The target was a RES family NAD+ phosphorylase from Paracoccaceae.

Target sequence: MQNASLPSRSELVRFSGTVWRILFADQSNAPFEAARAPAGRFHHAGQFAIYTSLTAEGCGVAIKRYVTARDPARVILALDVRNASLLDVTHNNDASMVWQDVHESGQPSPTWAFSDQARAHNADGILYSSRSRPDLTHAVFFSADIFSGRINTCQPWPKATEPRLEE

Starting binder sequence: HGEVFDAIERAANGRSLRAVLREIYNELKNSGDPVDRSLAAALARFLDNRDADNLSEGEEVEQFIRSLDPAERAVLAEQARRRQ

Here is the predicted structure of the unmutated complex.
Amino acid sequence: MQNASLPSRSELVRFSGTVWRILFADQSNAPFEAARAPAGRFHHAGQFAIYTSLTAEGCGVAIKRYVTARDPARVILALDVRNASLLDVTHNNDASMVWQDVHESGQPSPTWAFSDQARAHNADGILYSSRSRPDLTHAVFFSADIFSGRINTCQPWPKATEPRLEE
Amino acid sequence: HGEVFDAIERAANGRSLRAVLREIYNELKNSGDPVDRSLAAALARFLDNRDADNLSEGEEVEQFIRSLDPAERAVLAEQARRRQ
């Protein structure tokens, strides 16, 4: 029997707005390229996915723990999305579970149930909550077609006035 | 793709990149060599991070590789090549 927490087509929402992506500065001229293989929270190896956040703050959540002063420069880009059909799983903790250990063990990630279903219903992506910061929302997109192609802003990360991380 | 990333990906051969990095961590964690120990410490921090909610595994590993100094990257590449 299918898990009752799995999404249905009735949870699709329309989304238009700004999303944010963090990239190394030397990659910032190609912000619509898919995530690199092999996999991610919402894609199997070989599937298209672009991971973003609905806030600039959300972009930094993933990487702060291993940033050093020696890192290459990074930027946060604001990108426009038009009329995307997104599976809204922001209230489902299973979509935001730790996936990395399960994938590392060689087992299918439980989070793939959400993305497999969203793709089967021809959704453009998924809205989900950050696990470590549940007040923040992320979005993954399954194609580049719903982006306008415009970069609205480009700002350095970390901000120029933030404390240095180096000792 | 840089050479270090490509070596890790080839060593993984369809497995998780984190699985390969954990194998390398386990090999180096008790080494007497200072560069090996420095890389092992960086690997431990990376492998303990489960907050990568808005990145793919490939993006996480690229972020990690770029955080390493050249000596650490050289050791990582050699370790990955040994596992091909």

However plausible they look, the structures and binding effects described here were computed, not measured.

The first variant combined Ser16 to Ala, Ala52 to Gly and Glu62 to Asp, and its affinity was estimated to be higher than the starting binder's. Ala16 rested against target His103, as serine had. Gly52, in the binder's central loop, only grazed the target, while Asp62 in helix 4 came just within reach of target Gln27. Glycine may have let the loop bend more easily, but these small contact changes did not explain the gain. This variant became the parent sequence.

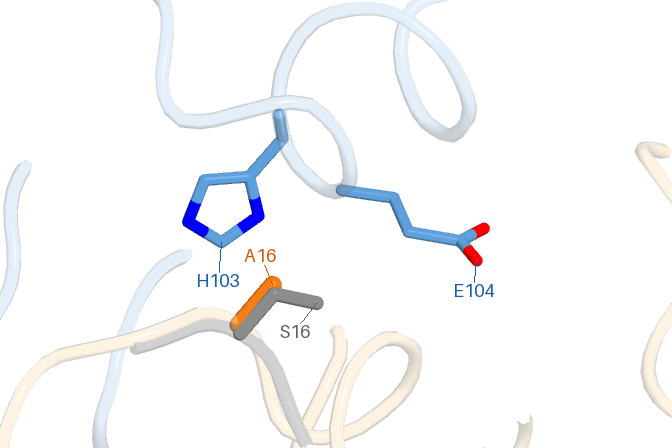
Ser16 to Ala, with the old side chain in gray, the new one in orange, and target His103 and Glu104 in blue. Throughout, dashed lines are the polar contacts of just the one model drawn; only those that persist from model to model count as bonds in the text.

Consider His1 to Tyr, Arg50 to His, Ser56 to Met and Arg66 to Trp, which together were predicted to worsen binding greatly. No reliable placement on the target emerged. In the parent sequence, Arg50 and Arg66 had formed salt bridges with target Asp101 and Asp26, respectively, and the small Ser56 had sat against target Tyr51. Losing those charge pairs or crowding the loop could have been responsible.

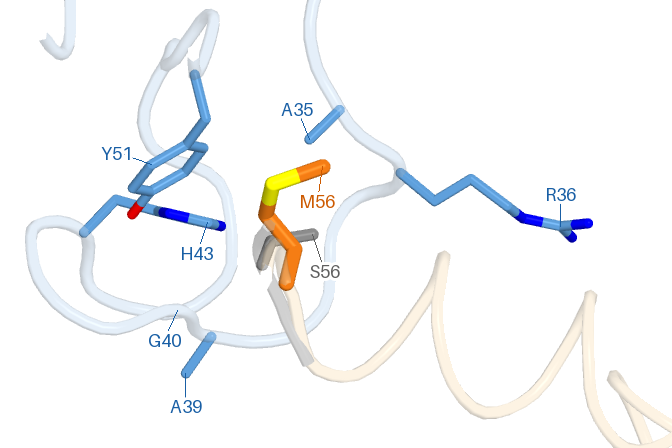
Ser56 to Met, near target Ala35, His43 and Tyr51.

It seemed that Glu9 to Trp, Arg15 to Lys, Arg22 to Lys and Gln63 to His left predicted affinity about where it was. Lys22 kept the salt bridge to target Glu104. His63, like glutamine, lay against target Phe24 and Ile63 and hydrogen-bonded to target Arg74. Binder positions 9 and 15 had little or no contact, so preserving the chemistry at the other two probably sufficed. The edits were not kept.

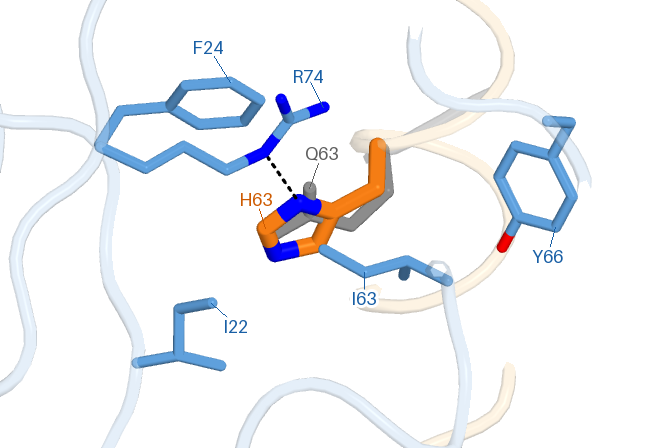
Gln63 to His, among target Phe24, Ile63 and Arg74.

Next came Leu17 to Met, Arg22 to Met, Arg66 to Asn and Asp69 to Ala. The predicted verdict was a large loss, with no trustworthy bound structure. Neutral side chains could not reproduce the salt bridges from Arg22 to target Glu104 and from Arg66 to target Asp26. That was a plausible cause, though Leu17's contact with target Pro38 may also have suffered.

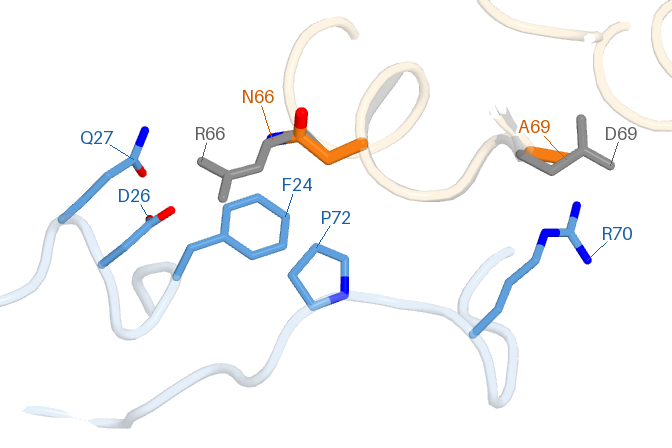
Arg66 to Asn and Asp69 to Ala, laid onto the parent's pose near target Asp26 and Arg70.

With Phe5 to Tyr, Glu9 to Arg, Glu57 to Leu and Gln63 to Asn, affinity was estimated to be far lower than that of the parent sequence. In helix 4, Leu57 still met target Trp99 but lost the contact with target Pro38 and the backbone hydrogen bond to target Ala39. Asn63 stayed against target Phe24 but gave up target Ile63 and Arg74, probably because it was one carbon shorter than glutamine.

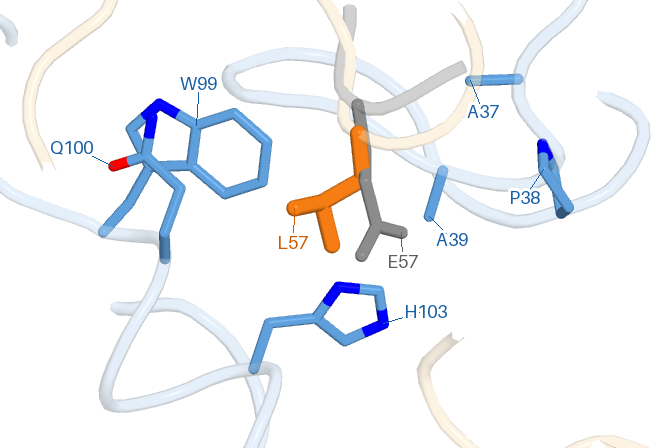
Glu57 to Leu, beside target Pro38, Ala39 and Trp99.

Take Phe5 to Tyr, Arg66 to Tyr and Ala77 to Glu, which were expected to worsen binding. The binder's new Tyr66 still lay against target Phe24 and Pro72, but nothing replaced arginine's salt bridge to target Asp26. Binder Arg18 also lost its bridge to target Glu104. Tyr5 gained a hydrogen bond to the backbone of target Ala37, apparently too little compensation, and Glu77 stayed clear of the interface.

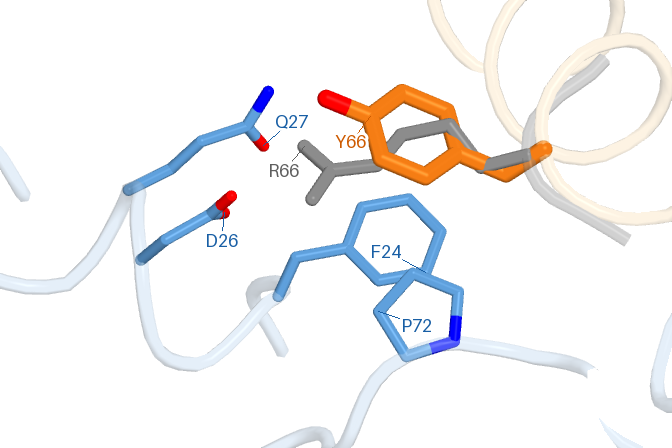
Arg66 to Tyr, with target Phe24, Asp26, Gln27 and Pro72.

It appeared that Ala42 to Leu, Glu60 to Val, Arg66 to Tyr and Leu68 to Val left predicted affinity higher. Val60 settled against the target's Tyr66, which glutamate had only brushed, offering that ring a nonpolar partner. This time the binder's Tyr66 hydrogen-bonded to target Asp26 and Gln27 while keeping target Phe24 and Pro72. Leu42 and Val68 each grazed target Arg70. Since the same tyrosine had just appeared in a losing variant, its value probably depended on the accompanying edits. All four were carried into the new parent sequence.

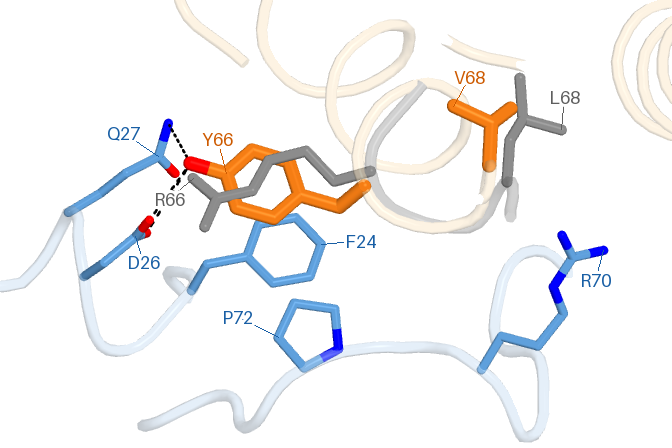
Arg66 to Tyr and Leu68 to Val, with target Phe24, Asp26, Gln27 and Arg70.

Then came Phe5 to Tyr, Glu9 to Val and Asn54 to Thr. The computed verdict was a large loss. In the central loop, Thr54 kept asparagine's contacts with target Thr52 and His138 and added target Ala62. Tyr5 again bonded to the target's backbone, while Val9 made no lasting contact. Elsewhere, binder Asp62 lost a hydrogen bond to target Gln27, but the contacts did not clearly account for so steep a drop.

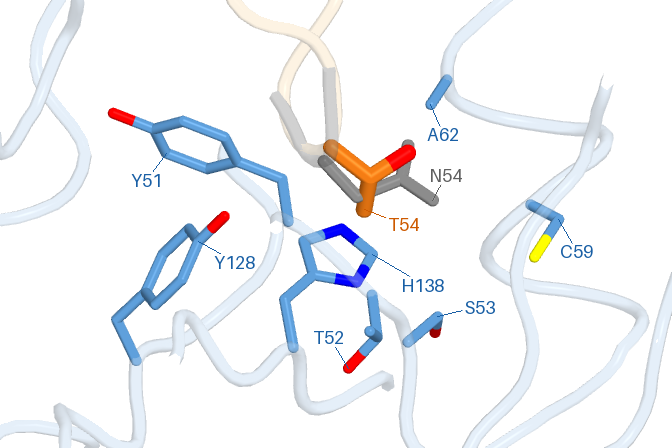
Asn54 to Thr, among target Thr52, Ala62 and His138.

For Phe5 to Tyr, Asn54 to Thr and Glu78 to Arg, estimated affinity was lower than that of the parent sequence. Thr54 again touched more target residues than asparagine had, Arg78 touched none, and binder Tyr66 lost its hold on target Asp26. Two losses with the same pair of edits cast suspicion on Tyr5 or Thr54 without separating them. Threonine branches close to the backbone and may have suited the loop poorly.

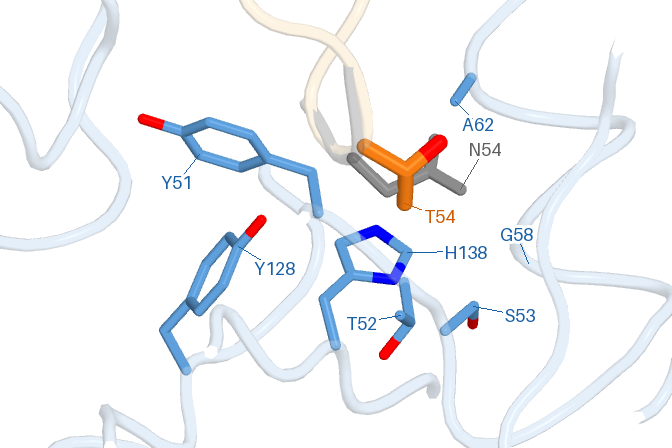
Asn54 to Thr, beside target Thr52, Ser53, Ala62 and His138.

Consider Ala16 to Ile, Phe46 to Gln and Leu55 to Phe, which were predicted to weaken binding sharply. The binder could not be positioned with confidence. The original side chains had rested on target His103, Tyr66 and Ile63, respectively. Extra bulk at binder positions 16 and 55 may not have fitted, and glutamine at 46 removed an aromatic partner for the target's tyrosine.

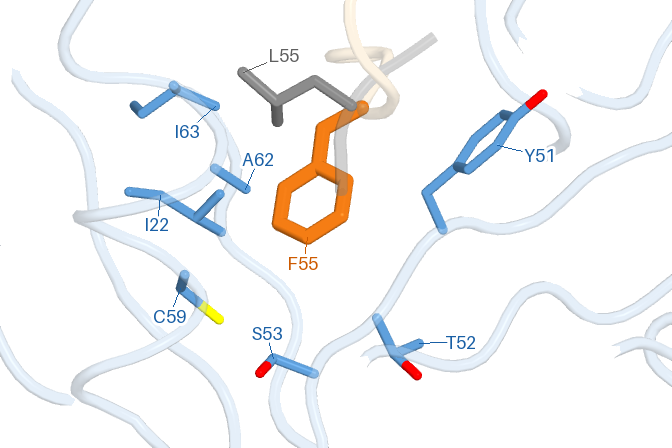
Leu55 to Phe, near target Tyr51, Ala62 and Ile63.

It seemed that Leu42 to Ala, Asn54 to Ile and Ser67 to Gly left modelled affinity far lower. Ile54 added contacts with target Tyr51, Cys59 and Ala62, but the binder shifted and its Ser56 came off target Tyr51. Gly67 lacked serine's backbone hydrogen bond to target Arg70 and may have loosened helix 4. More packing at one position had not made a better interface overall.

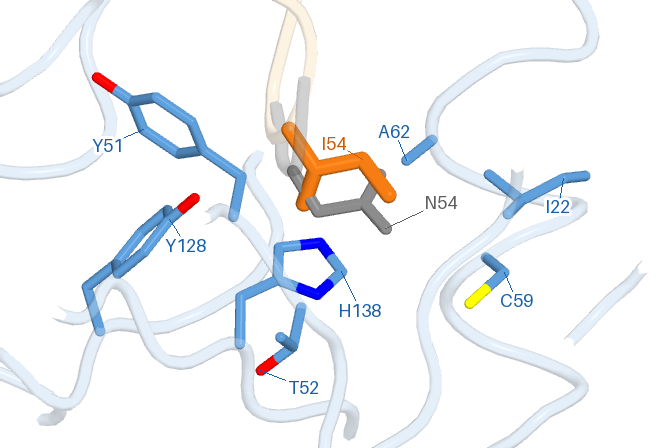
Asn54 to Ile, among target Tyr51, Thr52, Cys59 and His138.

The next variant carried Gly52 to Ala, Asn54 to His, Val60 to Gln and Tyr66 to Arg. The predicted verdict was a loss. His54 found hydrogen bonds to the backbone of target Gly58 and Cys59, and Arg66 recovered the salt bridge to target Asp26 while losing target Gln27. However, Ala52 lost the backbone hydrogen bond that glycine had by now formed with target Ala62, and Gln60 only skimmed target Tyr66. Undoing earlier accepted edits may have outweighed the new bonds.

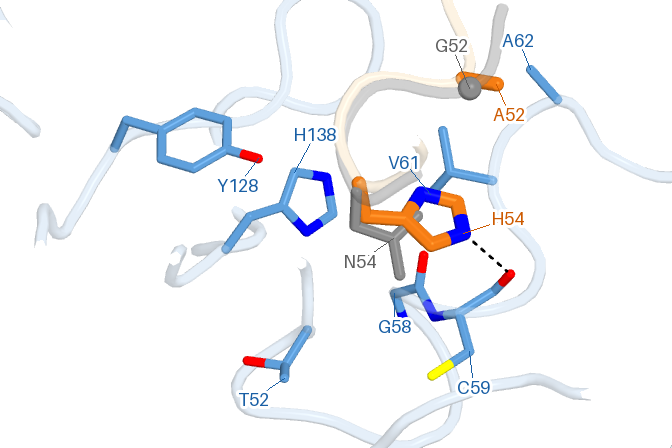
Asn54 to His and Gly52 to Ala, near target Gly58, Cys59, Ala62 and His138.

With Ser56 to Tyr, Glu57 to Trp and Tyr66 to Met, affinity was estimated to be far below that of the parent sequence. The bound arrangement was uncertain. Large rings may have crowded the places where Ser56 had met target Tyr51 and Glu57 had met target Pro38 and Trp99. Methionine also lacked the hydroxyl suited to bonding with target Asp26 and Gln27.

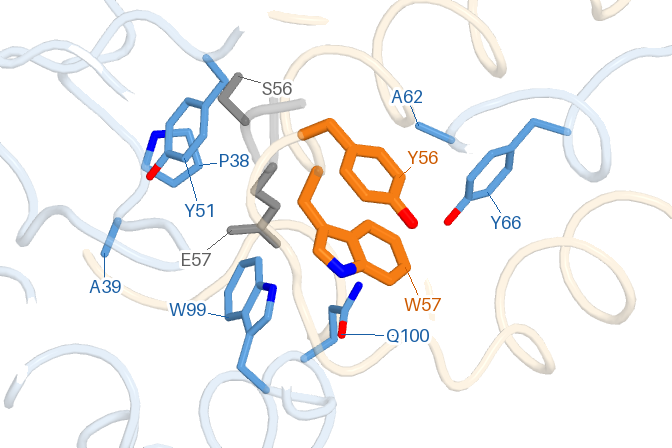
Ser56 to Tyr and Glu57 to Trp, laid onto the parent's pose near target Pro38, Tyr51 and Trp99.

Take Arg18 to Asn, Ala19 to Tyr and Gln63 to Phe, which were expected to worsen binding severely. No dependable complex was found. Asparagine, short and neutral, could not replace Arg18's salt bridge to target Glu104, and a phenylalanine side chain could not accept Gln63's hydrogen bond from target Arg74. Either loss might have mattered, as might the added bulk at binder position 19.

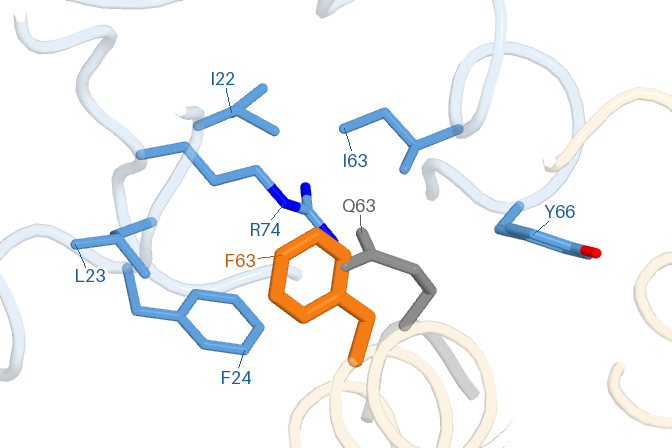
Gln63 to Phe, among target Phe24, Tyr66 and Arg74.

It appeared that Arg22 to Glu, Glu57 to Lys and Tyr66 to Ile left predicted affinity much lower, again without a convincing placement. In the parent's arrangement, Glu22 would have faced target Glu104, turning attraction into likely repulsion. Lys57 reversed another interface charge, and Ile66 offered neither a ring for target Phe24 nor a hydroxyl for target Asp26.

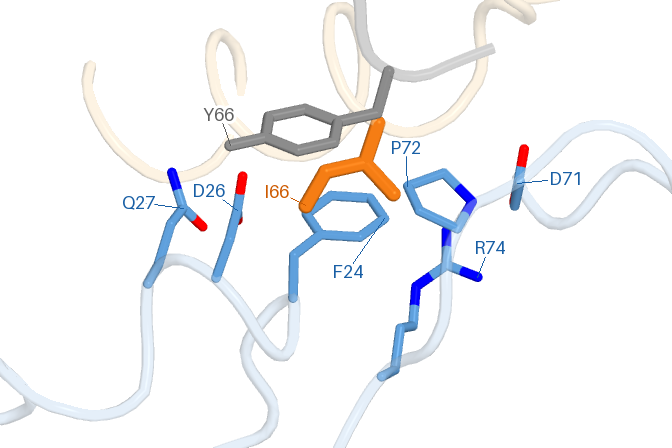
Tyr66 to Ile, laid onto the parent's pose near target Phe24, Asp26, Gln27 and Pro72.

Then came Glu9 to Val, Ala16 to Asn and Asn54 to Gln. The computed verdict was a large loss. Asn16 kept target His103 and added target Glu104, but Gln54 left target Thr52 and His138 for target Ala62. Binder Arg50 also came away from target Val98 and Gln100. Even one extra carbon at position 54 may have unsettled the loop, although that edit was not tested alone.

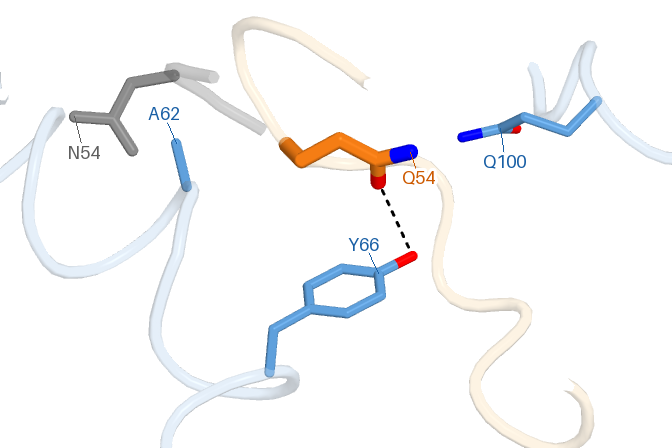
Asn54 to Gln, with the parent binder laid onto the new pose, near target Ala62, Tyr66 and Gln100.

The best design overall was the seventh variant, predicted to bind far better than the starting binder. It carried Ser16 to Ala, Ala42 to Leu, Ala52 to Gly, Glu60 to Val, Glu62 to Asp, Arg66 to Tyr and Leu68 to Val.

Final binder sequence: HGEVFDAIERAANGRALRAVLREIYNELKNSGDPVDRSLAALLARFLDNRDGDNLSEGEVVDQFIYSVDPAERAVLAEQARRRQ

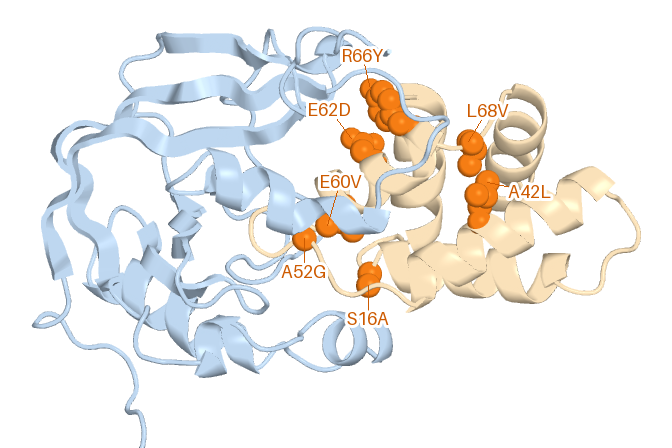
The final complex, with the target in pale blue, the binder in pale orange, and side chains that differ from the start as orange spheres.

Because edits always came in groups, preferences at single positions remained inferences. The predictions favored matched charges across the interface: positive side chains at binder positions 18 and 22 for target Glu104, and at 50 for target Asp101. The target's arginines were met by binder acids, including Asp51 for target Arg65 and Arg131, Asp53 for target Arg41, and Glu59 for target Arg21, though these three were never varied.

In the binder's central loop, the predictions favored a compact fit of Gly52, Asn54, Leu55 and Ser56, followed by Glu57. They also favored nonpolar Phe46 and Val60 against target Tyr66, and a hydrogen-bonding residue at 63, glutamine or histidine, long enough to reach target Arg74. Alongside its companion edits, tyrosine at binder position 66 supplied both a ring for target Phe24 and Pro72 and hydrogen bonds for target Asp26 and Gln27. The predictions went against variants that removed the positive charges at 18, 22 or 50, enlarged positions 55 to 57, or replaced Asn54, even when the replacement touched more of the target.